# Nanobody variants against ribosomal protein uL11

The starting design is a 115-residue nanobody (VHH) that the model cannot place with confidence on its target, the large ribosomal subunit protein uL11 of Coprothermobacter proteolyticus.

Target sequence: MAKKIAAQFRLLLPAGKATPAPPVGPALGQRGVNIMEFIKRFNAATASMGDVLVPVDVTVFADKSFTFEVRTPPASFLLKKAAKVEKGSGEPNKVTVGKVTRAQVEEIAKQKMKDLNTEDLEAAVRIIEGTARSMGIQVVD

Starting design: QLQLVESGGGLVQAGGSMRLSCAASRNIEGYYMGWHRQAPGKQRELVAKIELGITDYADSVKGRFTISRDNTKNTVYLQMNSLKVEDTAVYYCAAFDYSRTRTYWGQGTQVTVSS

A model of the two together, with the target as the first chain:
Amino acid sequence: MAKKIAAQFRLLLPAGKATPAPPVGPALGQRGVNIMEFIKRFNAATASMGDVLVPVDVTVFADKSFTFEVRTPPASFLLKKAAKVEKGSGEPNKVTVGKVTRAQVEEIAKQKMKDLNTEDLEAAVRIIEGTARSMGIQVVD
Amino acid sequence: QLQLVESGGGLVQAGGSMRLSCAASRNIEGYYMGWHRQAPGKQRELVAKIELGITDYADSVKGRFTISRDNTKNTVYLQMNSLKVEDTAVYYCAAFDYSRTRTYWGQGTQVTVSS
């Protein structure tokens, strides 16, 4: 039997380390959701990911039950991580045009394909390359 | 279902080296992969992780441990050098699957560092 959806929203949470502090407690509490159950399940599901903030899509149903899905970070975030775009160690190199390898682009594309449930790798790679170009990140071999 | 099987653990003298392997039952390219450890009486802690060619390490192992991945063998490695008695623990391989919002764990392999 399909449950009636009462609310849907996105949170950005530390993997494995969510707490009842804002935004979790207020967002779930005002909807009557068992906050500690959410925290227990989310932390267990994301225990392997380490120190990273992840987008979480939460669905709350009329009977106060809930589901959640952890989404992959945006391609722009993944590209910045792979390129090691950083504030730099000195002022001459604070404005950085980063570089990523084609292999890293392919890994990002494959990860995004799994999130999007698509099988066209070459199309996904072209999208990731376009995103990199728009950010000033160079794709190298 | 993704299955992870660790191997390579055992007894080693302090200052020694050891390499752990984690064989995956299917392609792990693009997966968030990590090594965790659990010493007696302590909580499981992340030791090393690799995603998209980016590696990261716990402060206690930086410079001594190296995580790597061989996608052609669906295997993740943990090279452990300059081992200390406090590195004694059960070491677990882990993978995170975004499509299922789920962590998969291996069975663990014991590493014992004797003084």

All structures here are predicted, and every verdict on binding comes from scoring their interfaces, with nothing measured. Each variant is made from, and compared with, the best design so far, called the template. Residues are numbered sequentially along each chain, not by an antibody scheme.

## The end of CDR3

T103K, late in the binder's CDR3, is inferior by the score. The model finds no reliable placement with either the short threonine or the long, positively charged lysine, so there are no contacts to explain the difference. The starting design remains the template.

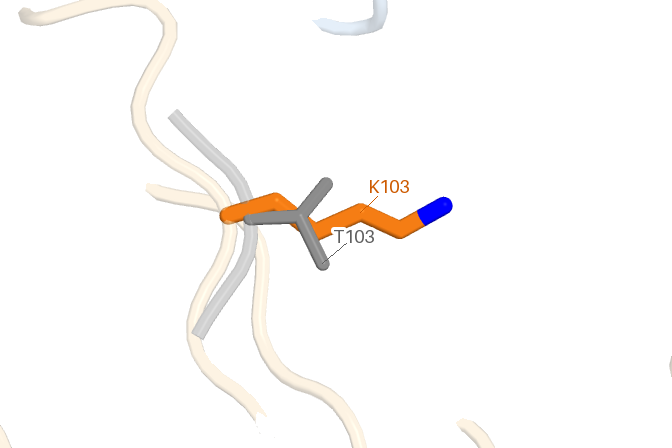
T103K, with the old binder laid onto the new pose, the old side chain gray and the new one orange; target residues, blue in close-ups, are too distant to be drawn here. Here and below, any dashes link polar atoms that lie close in one sampled model; the text counts only contacts that most of the models share.

## CDR2 and CDR1

E51F, in CDR2, makes the design far more likely to bind, by the model. The nanobody now takes up a well-defined position, with its Phe51 against target Thr72 and Leu78. A glutamate is costly to bury beside a leucine and a threonine, whereas a phenyl ring can cover their nonpolar surfaces, which probably accounts for the change. This variant becomes the template.

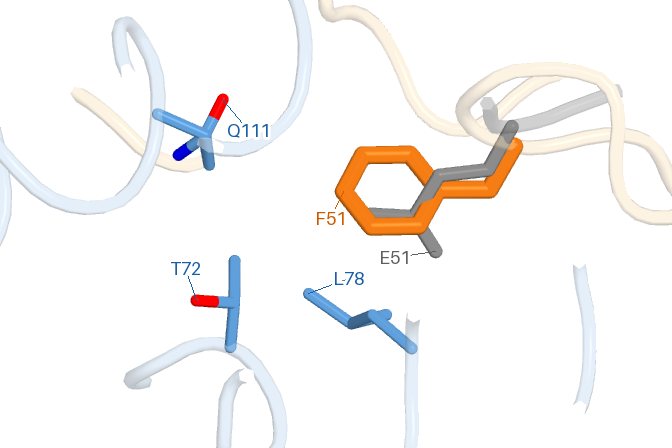
E51F, shown with target Thr72, Leu78 and Gln111.

Y32K, in CDR1, is predicted to be harmless but brings no gain. Binder Tyr32 rests against target Met49 and hydrogen-bonds to its backbone, while the lysine only grazes that residue. Elsewhere, the binder's Lys49 gains a hydrogen bond to the backbone of target Met49, and binder Ile54 loses contact with target Ala82. These changes may roughly cancel. The template keeps Tyr32.

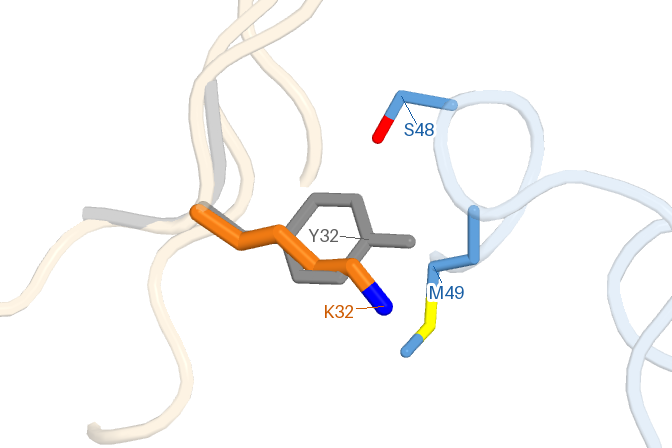
Y32K beside target Ser48 and Met49.

## CDR3 and the surface around target Val70

Y98L, in CDR3, is predicted to be very harmful. In the template, binder Tyr98 lies across target Met49, Val70, Arg71 and Thr72. With leucine, the model is no longer sure where the nanobody sits. Leucine is hydrophobic too, but its shorter, branched side chain probably cannot span this patch as a flat ring does. The mutation is dropped.

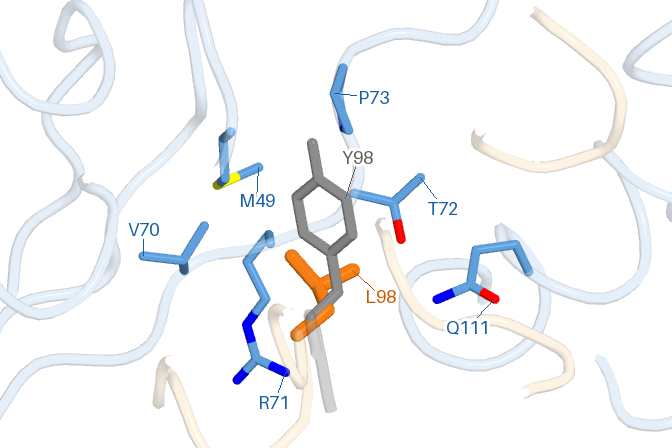
Y98L with target Met49, Val70, Arg71, Thr72, Pro73 and Gln111.

Y98N, at the same position, is far inferior by the score. Again the tyrosine's contacts give way to an uncertain placement. Asparagine can form hydrogen bonds but offers little nonpolar surface, which suggests that polarity is no substitute for the ring. Tyr98 stays in the template.

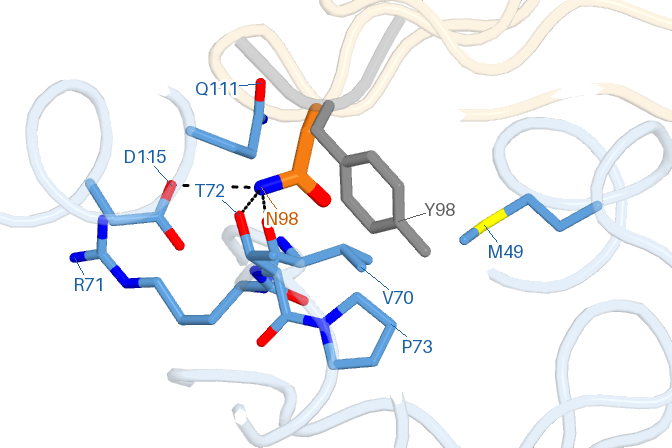
Y98N among target residues including Met49, Val70, Arg71 and Thr72.

With T101M, further along CDR3, the design is less likely to bind, by the model. Binder Thr101 touches target Phe68 and Val70 in a strand and hydrogen-bonds to the Val70 backbone. Methionine still touches those residues and also reaches target Glu69, but the hydrogen bond is gone. The wider contact apparently does not repay that loss, and the threonine is retained.

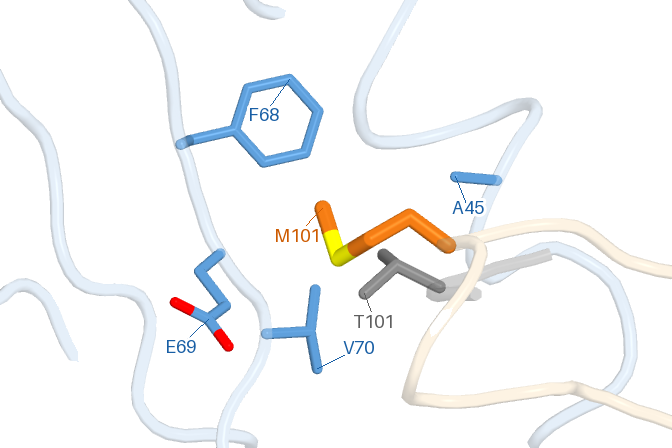
T101M next to target Ala45, Phe68, Glu69 and Val70.

F96Y adds a hydroxyl to a CDR3 ring and is predicted to be severely harmful. Binder Phe96 nestles among target Ala45, Thr46, Met49 and Val70, whereas the tyrosine variant cannot be placed reliably. A plausible reading is that this largely nonpolar site has neither room nor a partner for the hydroxyl. The template is unchanged.

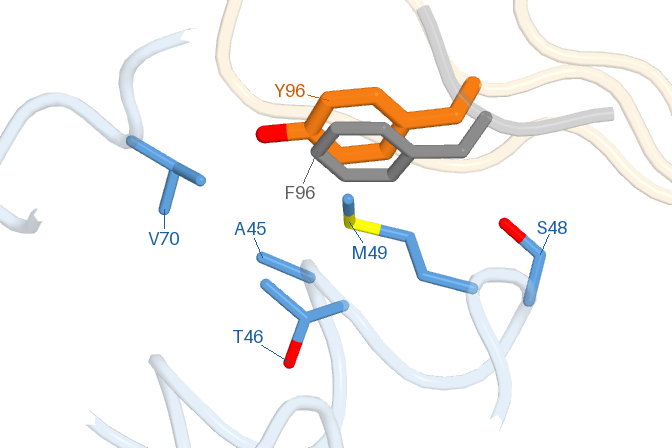
F96Y with target Ala45, Thr46, Ser48, Met49 and Val70.

The F96L variant is far less likely to bind, by the model. It too loses the defined arrangement in which binder Phe96 bridges target Ala45, Thr46, Met49 and Val70. Since leucine is nonpolar and tyrosine is aromatic, neither property seems sufficient alone, and the site may depend on the size and shape of a plain phenyl ring. The template keeps its phenylalanine.

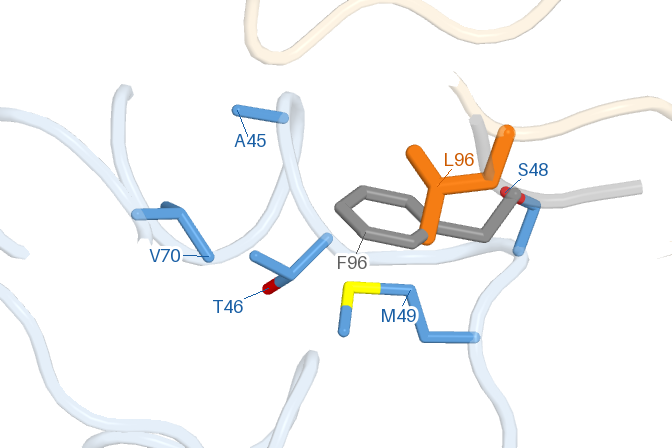
F96L amid target Ala45, Thr46, Ser48, Met49 and Val70.

R102Y, also in CDR3, is level with the template by the score. Arginine and tyrosine each make only glancing contact with target Ala45. That a positive charge can be traded for an aromatic ring with so little effect suggests a peripheral side chain. The mutation is not carried forward.

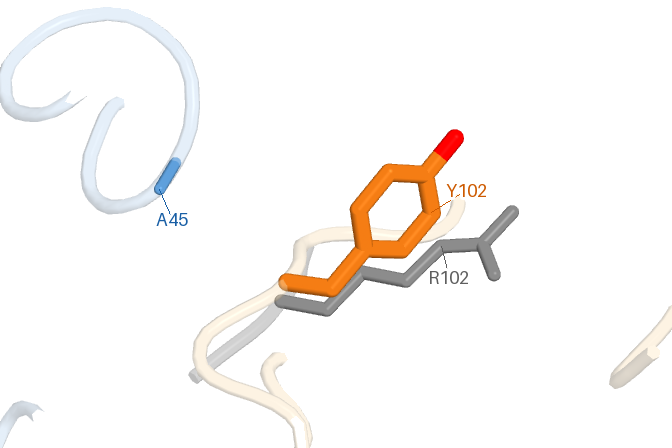
R102Y near target Ala45.

## CDR1 and the target loop at Ser48 and Met49

Y32Q is predicted to be helpful. Binder Gln32 gives up the tyrosine's packing against target Met49, but keeps a hydrogen bond to that residue's backbone and also bonds to the backbone of target Ser48. Elsewhere, binder Lys49 gains a hydrogen bond to the target Met49 backbone, and binder Phe96 loses contact with target Ala45.

The Lys49 bond also appears with Y32K, which brings no benefit, so the glutamine's own bonds are the likelier explanation. Its amide can both donate and accept, which suits the exposed backbone of a loop. The template is now E51F+Y32Q.

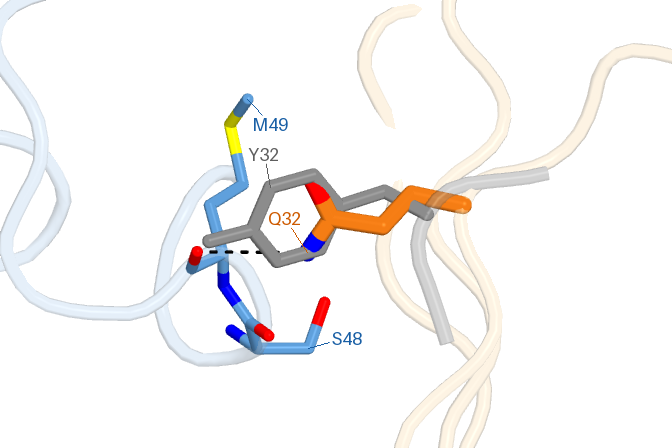
Y32Q alongside target Ser48 and Met49.

## The target's helices and strand

L52I, in CDR2, leaves the design about as likely to bind, by the model. Binder Leu52 contacts target Leu78, Glu107, Ile108 and Gln111, all in helices. Isoleucine, which branches closer to the backbone, keeps only Glu107 and Ile108. A new salt bridge between binder Asp56 and target Lys81 may offset the reduced packing. The template retains Leu52.

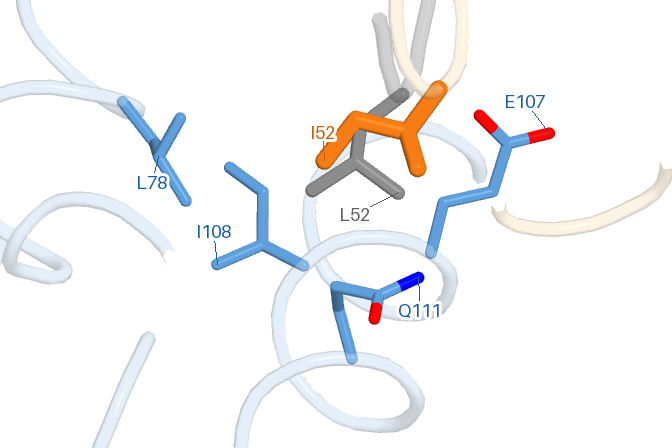
L52I with target Leu78, Glu107, Ile108 and Gln111.

T101G removes a CDR3 side chain and is inferior by the score. The threonine's contacts with target Phe68 and Val70 disappear, including the hydrogen bond to the Val70 backbone, and glycine merely brushes target Ala45. Glycine may also loosen the loop, but the loss it shares with methionine is the hydrogen bond, which points to the threonine hydroxyl as the useful feature. The mutation is dropped.

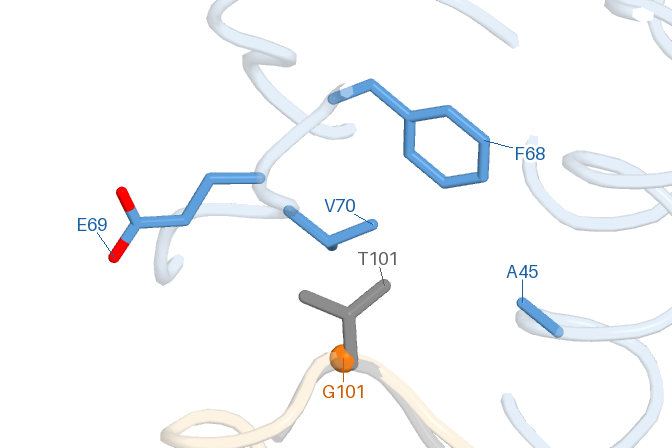
T101G, shown with target Ala45, Phe68, Glu69 and Val70.

E29Q, in CDR1, is predicted to be neutral. Binder Glu29 sits at the fringe of target Lys110, and glutamine makes similarly faint contact with target Glu107 and Lys110. The glutamate forms no modelled salt bridge with that lysine, which may be why removing its charge matters so little. The template stays as it is.

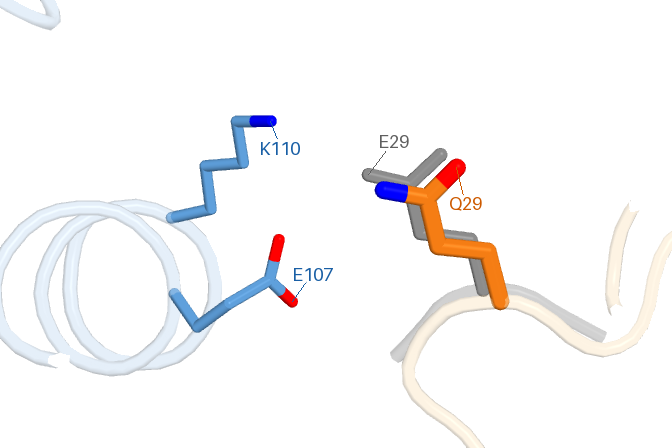
E29Q near target Glu107 and Lys110.

F51Y adds a hydroxyl to the CDR2 ring and is superior by the score. In the current template, binder Phe51 lies against target Thr72, Leu78 and Gln111. Tyrosine keeps Leu78 and Gln111, exchanges Thr72 for Pro73, and forms a hydrogen bond to Gln111. Binder Tyr98 also gains contact with target Pro73.

The ring seems to preserve the nonpolar cover that glutamate could not give, while the hydroxyl suits a site with a polar partner nearby. The same chemical change is predicted to be very harmful at binder position 96, so its value depends on the surroundings. This variant becomes the template.

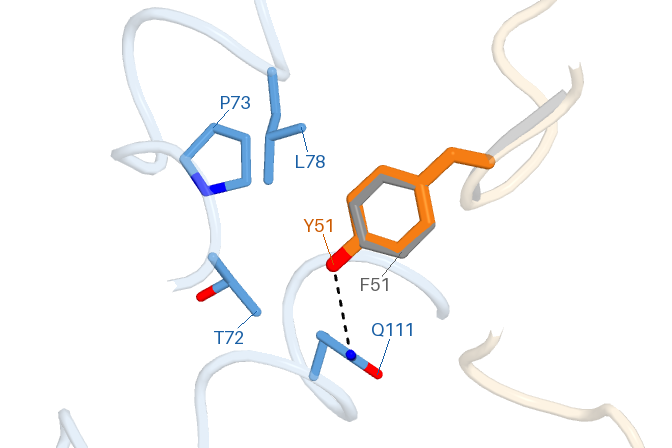
F51Y among target Thr72, Pro73, Leu78 and Gln111.

## The core and rim of the interface

F96H, in CDR3, makes the design much less likely to bind, by the model. Binder Phe96 contacts target Thr46, Met49 and Val70, of which histidine keeps only Met49. The losses also spread: binder Gln32 no longer bonds to the backbone of target Ser48, and binder Thr103 loses its hydrogen bonding to target Ala45. The smaller, more polar ring probably fills the site poorly and unsettles its neighbours. The template keeps Phe96.

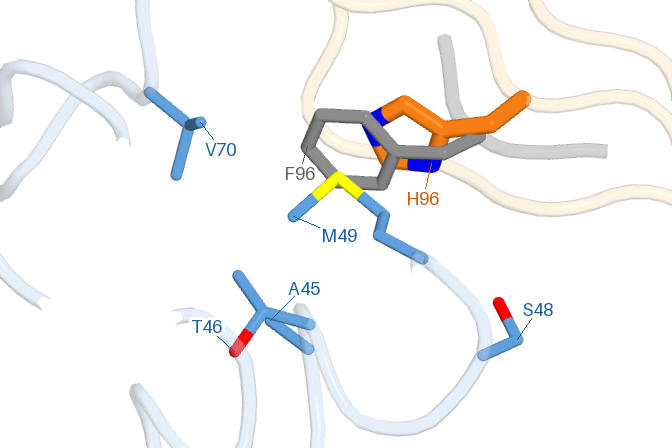
F96H beside target Ala45, Thr46, Ser48, Met49 and Val70.

I54L, in CDR2, is predicted to be harmless, with no advantage. Binder Ile54 leans on target Leu78, Lys81 and Ala82 along a helix, and leucine holds on to Lys81 and Ala82. The Leu78 contact may be dispensable because binder Tyr51 and Leu52 also cover that residue. The isoleucine is retained.

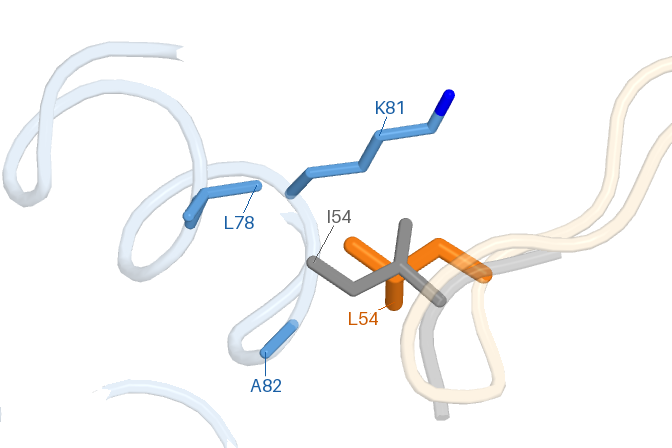
I54L with target Leu78, Lys81 and Ala82.

Y98N, now made in the template carrying Gln32 and Tyr51, is again far inferior by the score. This time the variant has a defined position, so the loss can be traced. Binder Tyr98 spans target Met49, Val70, Arg71, Thr72 and Pro73, while asparagine reaches only Thr72. Binder Gln32 also loses its bond to the target Met49 backbone, and binder Tyr51 parts from target Pro73. The large ring appears to support contacts made by the other loops, and it stays.

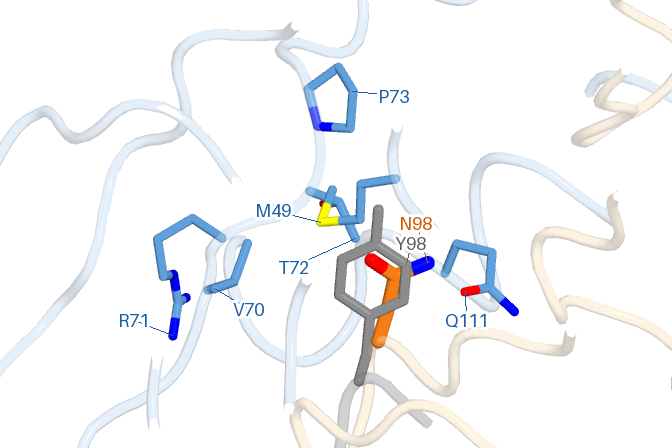
Y98N, shown with target Met49, Val70, Arg71, Thr72, Pro73 and Gln111.

The G30S variant, changed in CDR1, is about as likely to bind as the template, by the model. The backbone of binder Gly30 hydrogen-bonds to target Gln111, whereas serine only skims target Gln111 and Lys114. A salt bridge appears between binder Arg69 and target Glu107 and may compensate. The mutation is not adopted.

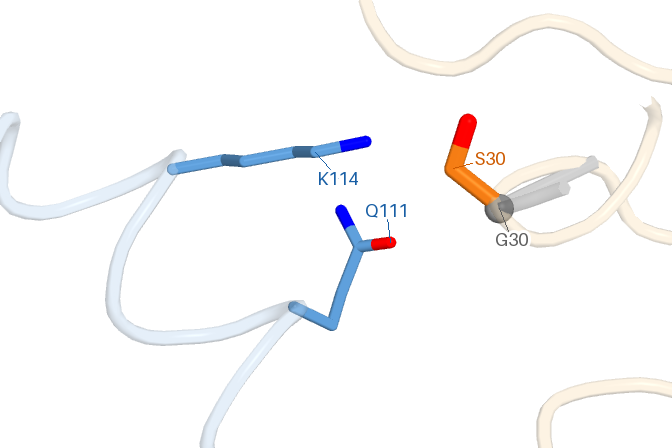
G30S next to target Gln111 and Lys114.

## The whole interface

The best design overall is Y32Q+E51Y relative to the start, with binder position 51 reaching tyrosine by way of phenylalanine. By the model, it is far more likely to bind than the starting design, and its interface is predicted with confidence.

Final design: QLQLVESGGGLVQAGGSMRLSCAASRNIEGYQMGWHRQAPGKQRELVAKIYLGITDYADSVKGRFTISRDNTKNTVYLQMNSLKVEDTAVYYCAAFDYSRTRTYWGQGTQVTVSS

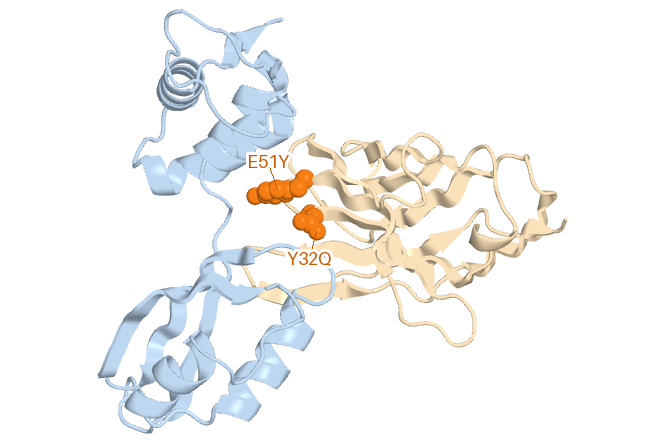
The final complex, with the target pale blue, the binder pale orange and the side chains that differ from the start as orange spheres.

The predictions favor a binder that meets this face of uL11 with aromatic rings at positions 51, 96 and 98. Binder position 51 does best with a ring that covers target Leu78 and can hydrogen-bond to Gln111: tyrosine ranks above phenylalanine, and phenylalanine far above glutamate. Position 96 calls for phenylalanine against target Thr46, Met49 and Val70. Position 98 calls for the breadth of tyrosine across target Met49 and the stretch from Val70 to Pro73.

Around these rings, the predictions favor polar side chains that bond to the target's backbone, notably binder Gln32 at target Ser48 and Met49, and binder Thr101 at target Val70. Binder His36, Lys49 and Thr103 add hydrogen bonds along the target segment from Ala45 to Met49, and binder Trp105 rests against it, although none of these is varied in a well-placed complex. Binder positions 52 and 54 accept either leucine or isoleucine against the target's helices, and positions 29, 30 and 102 tolerate the mutations tried.

The changes to avoid in the binder, by the model, are glutamate at 51, tyrosine, leucine or histidine at 96, smaller nonaromatic side chains at 98, loss of the hydrogen-bonding threonine at 101 and, on evidence from the starting design alone, lysine at 103.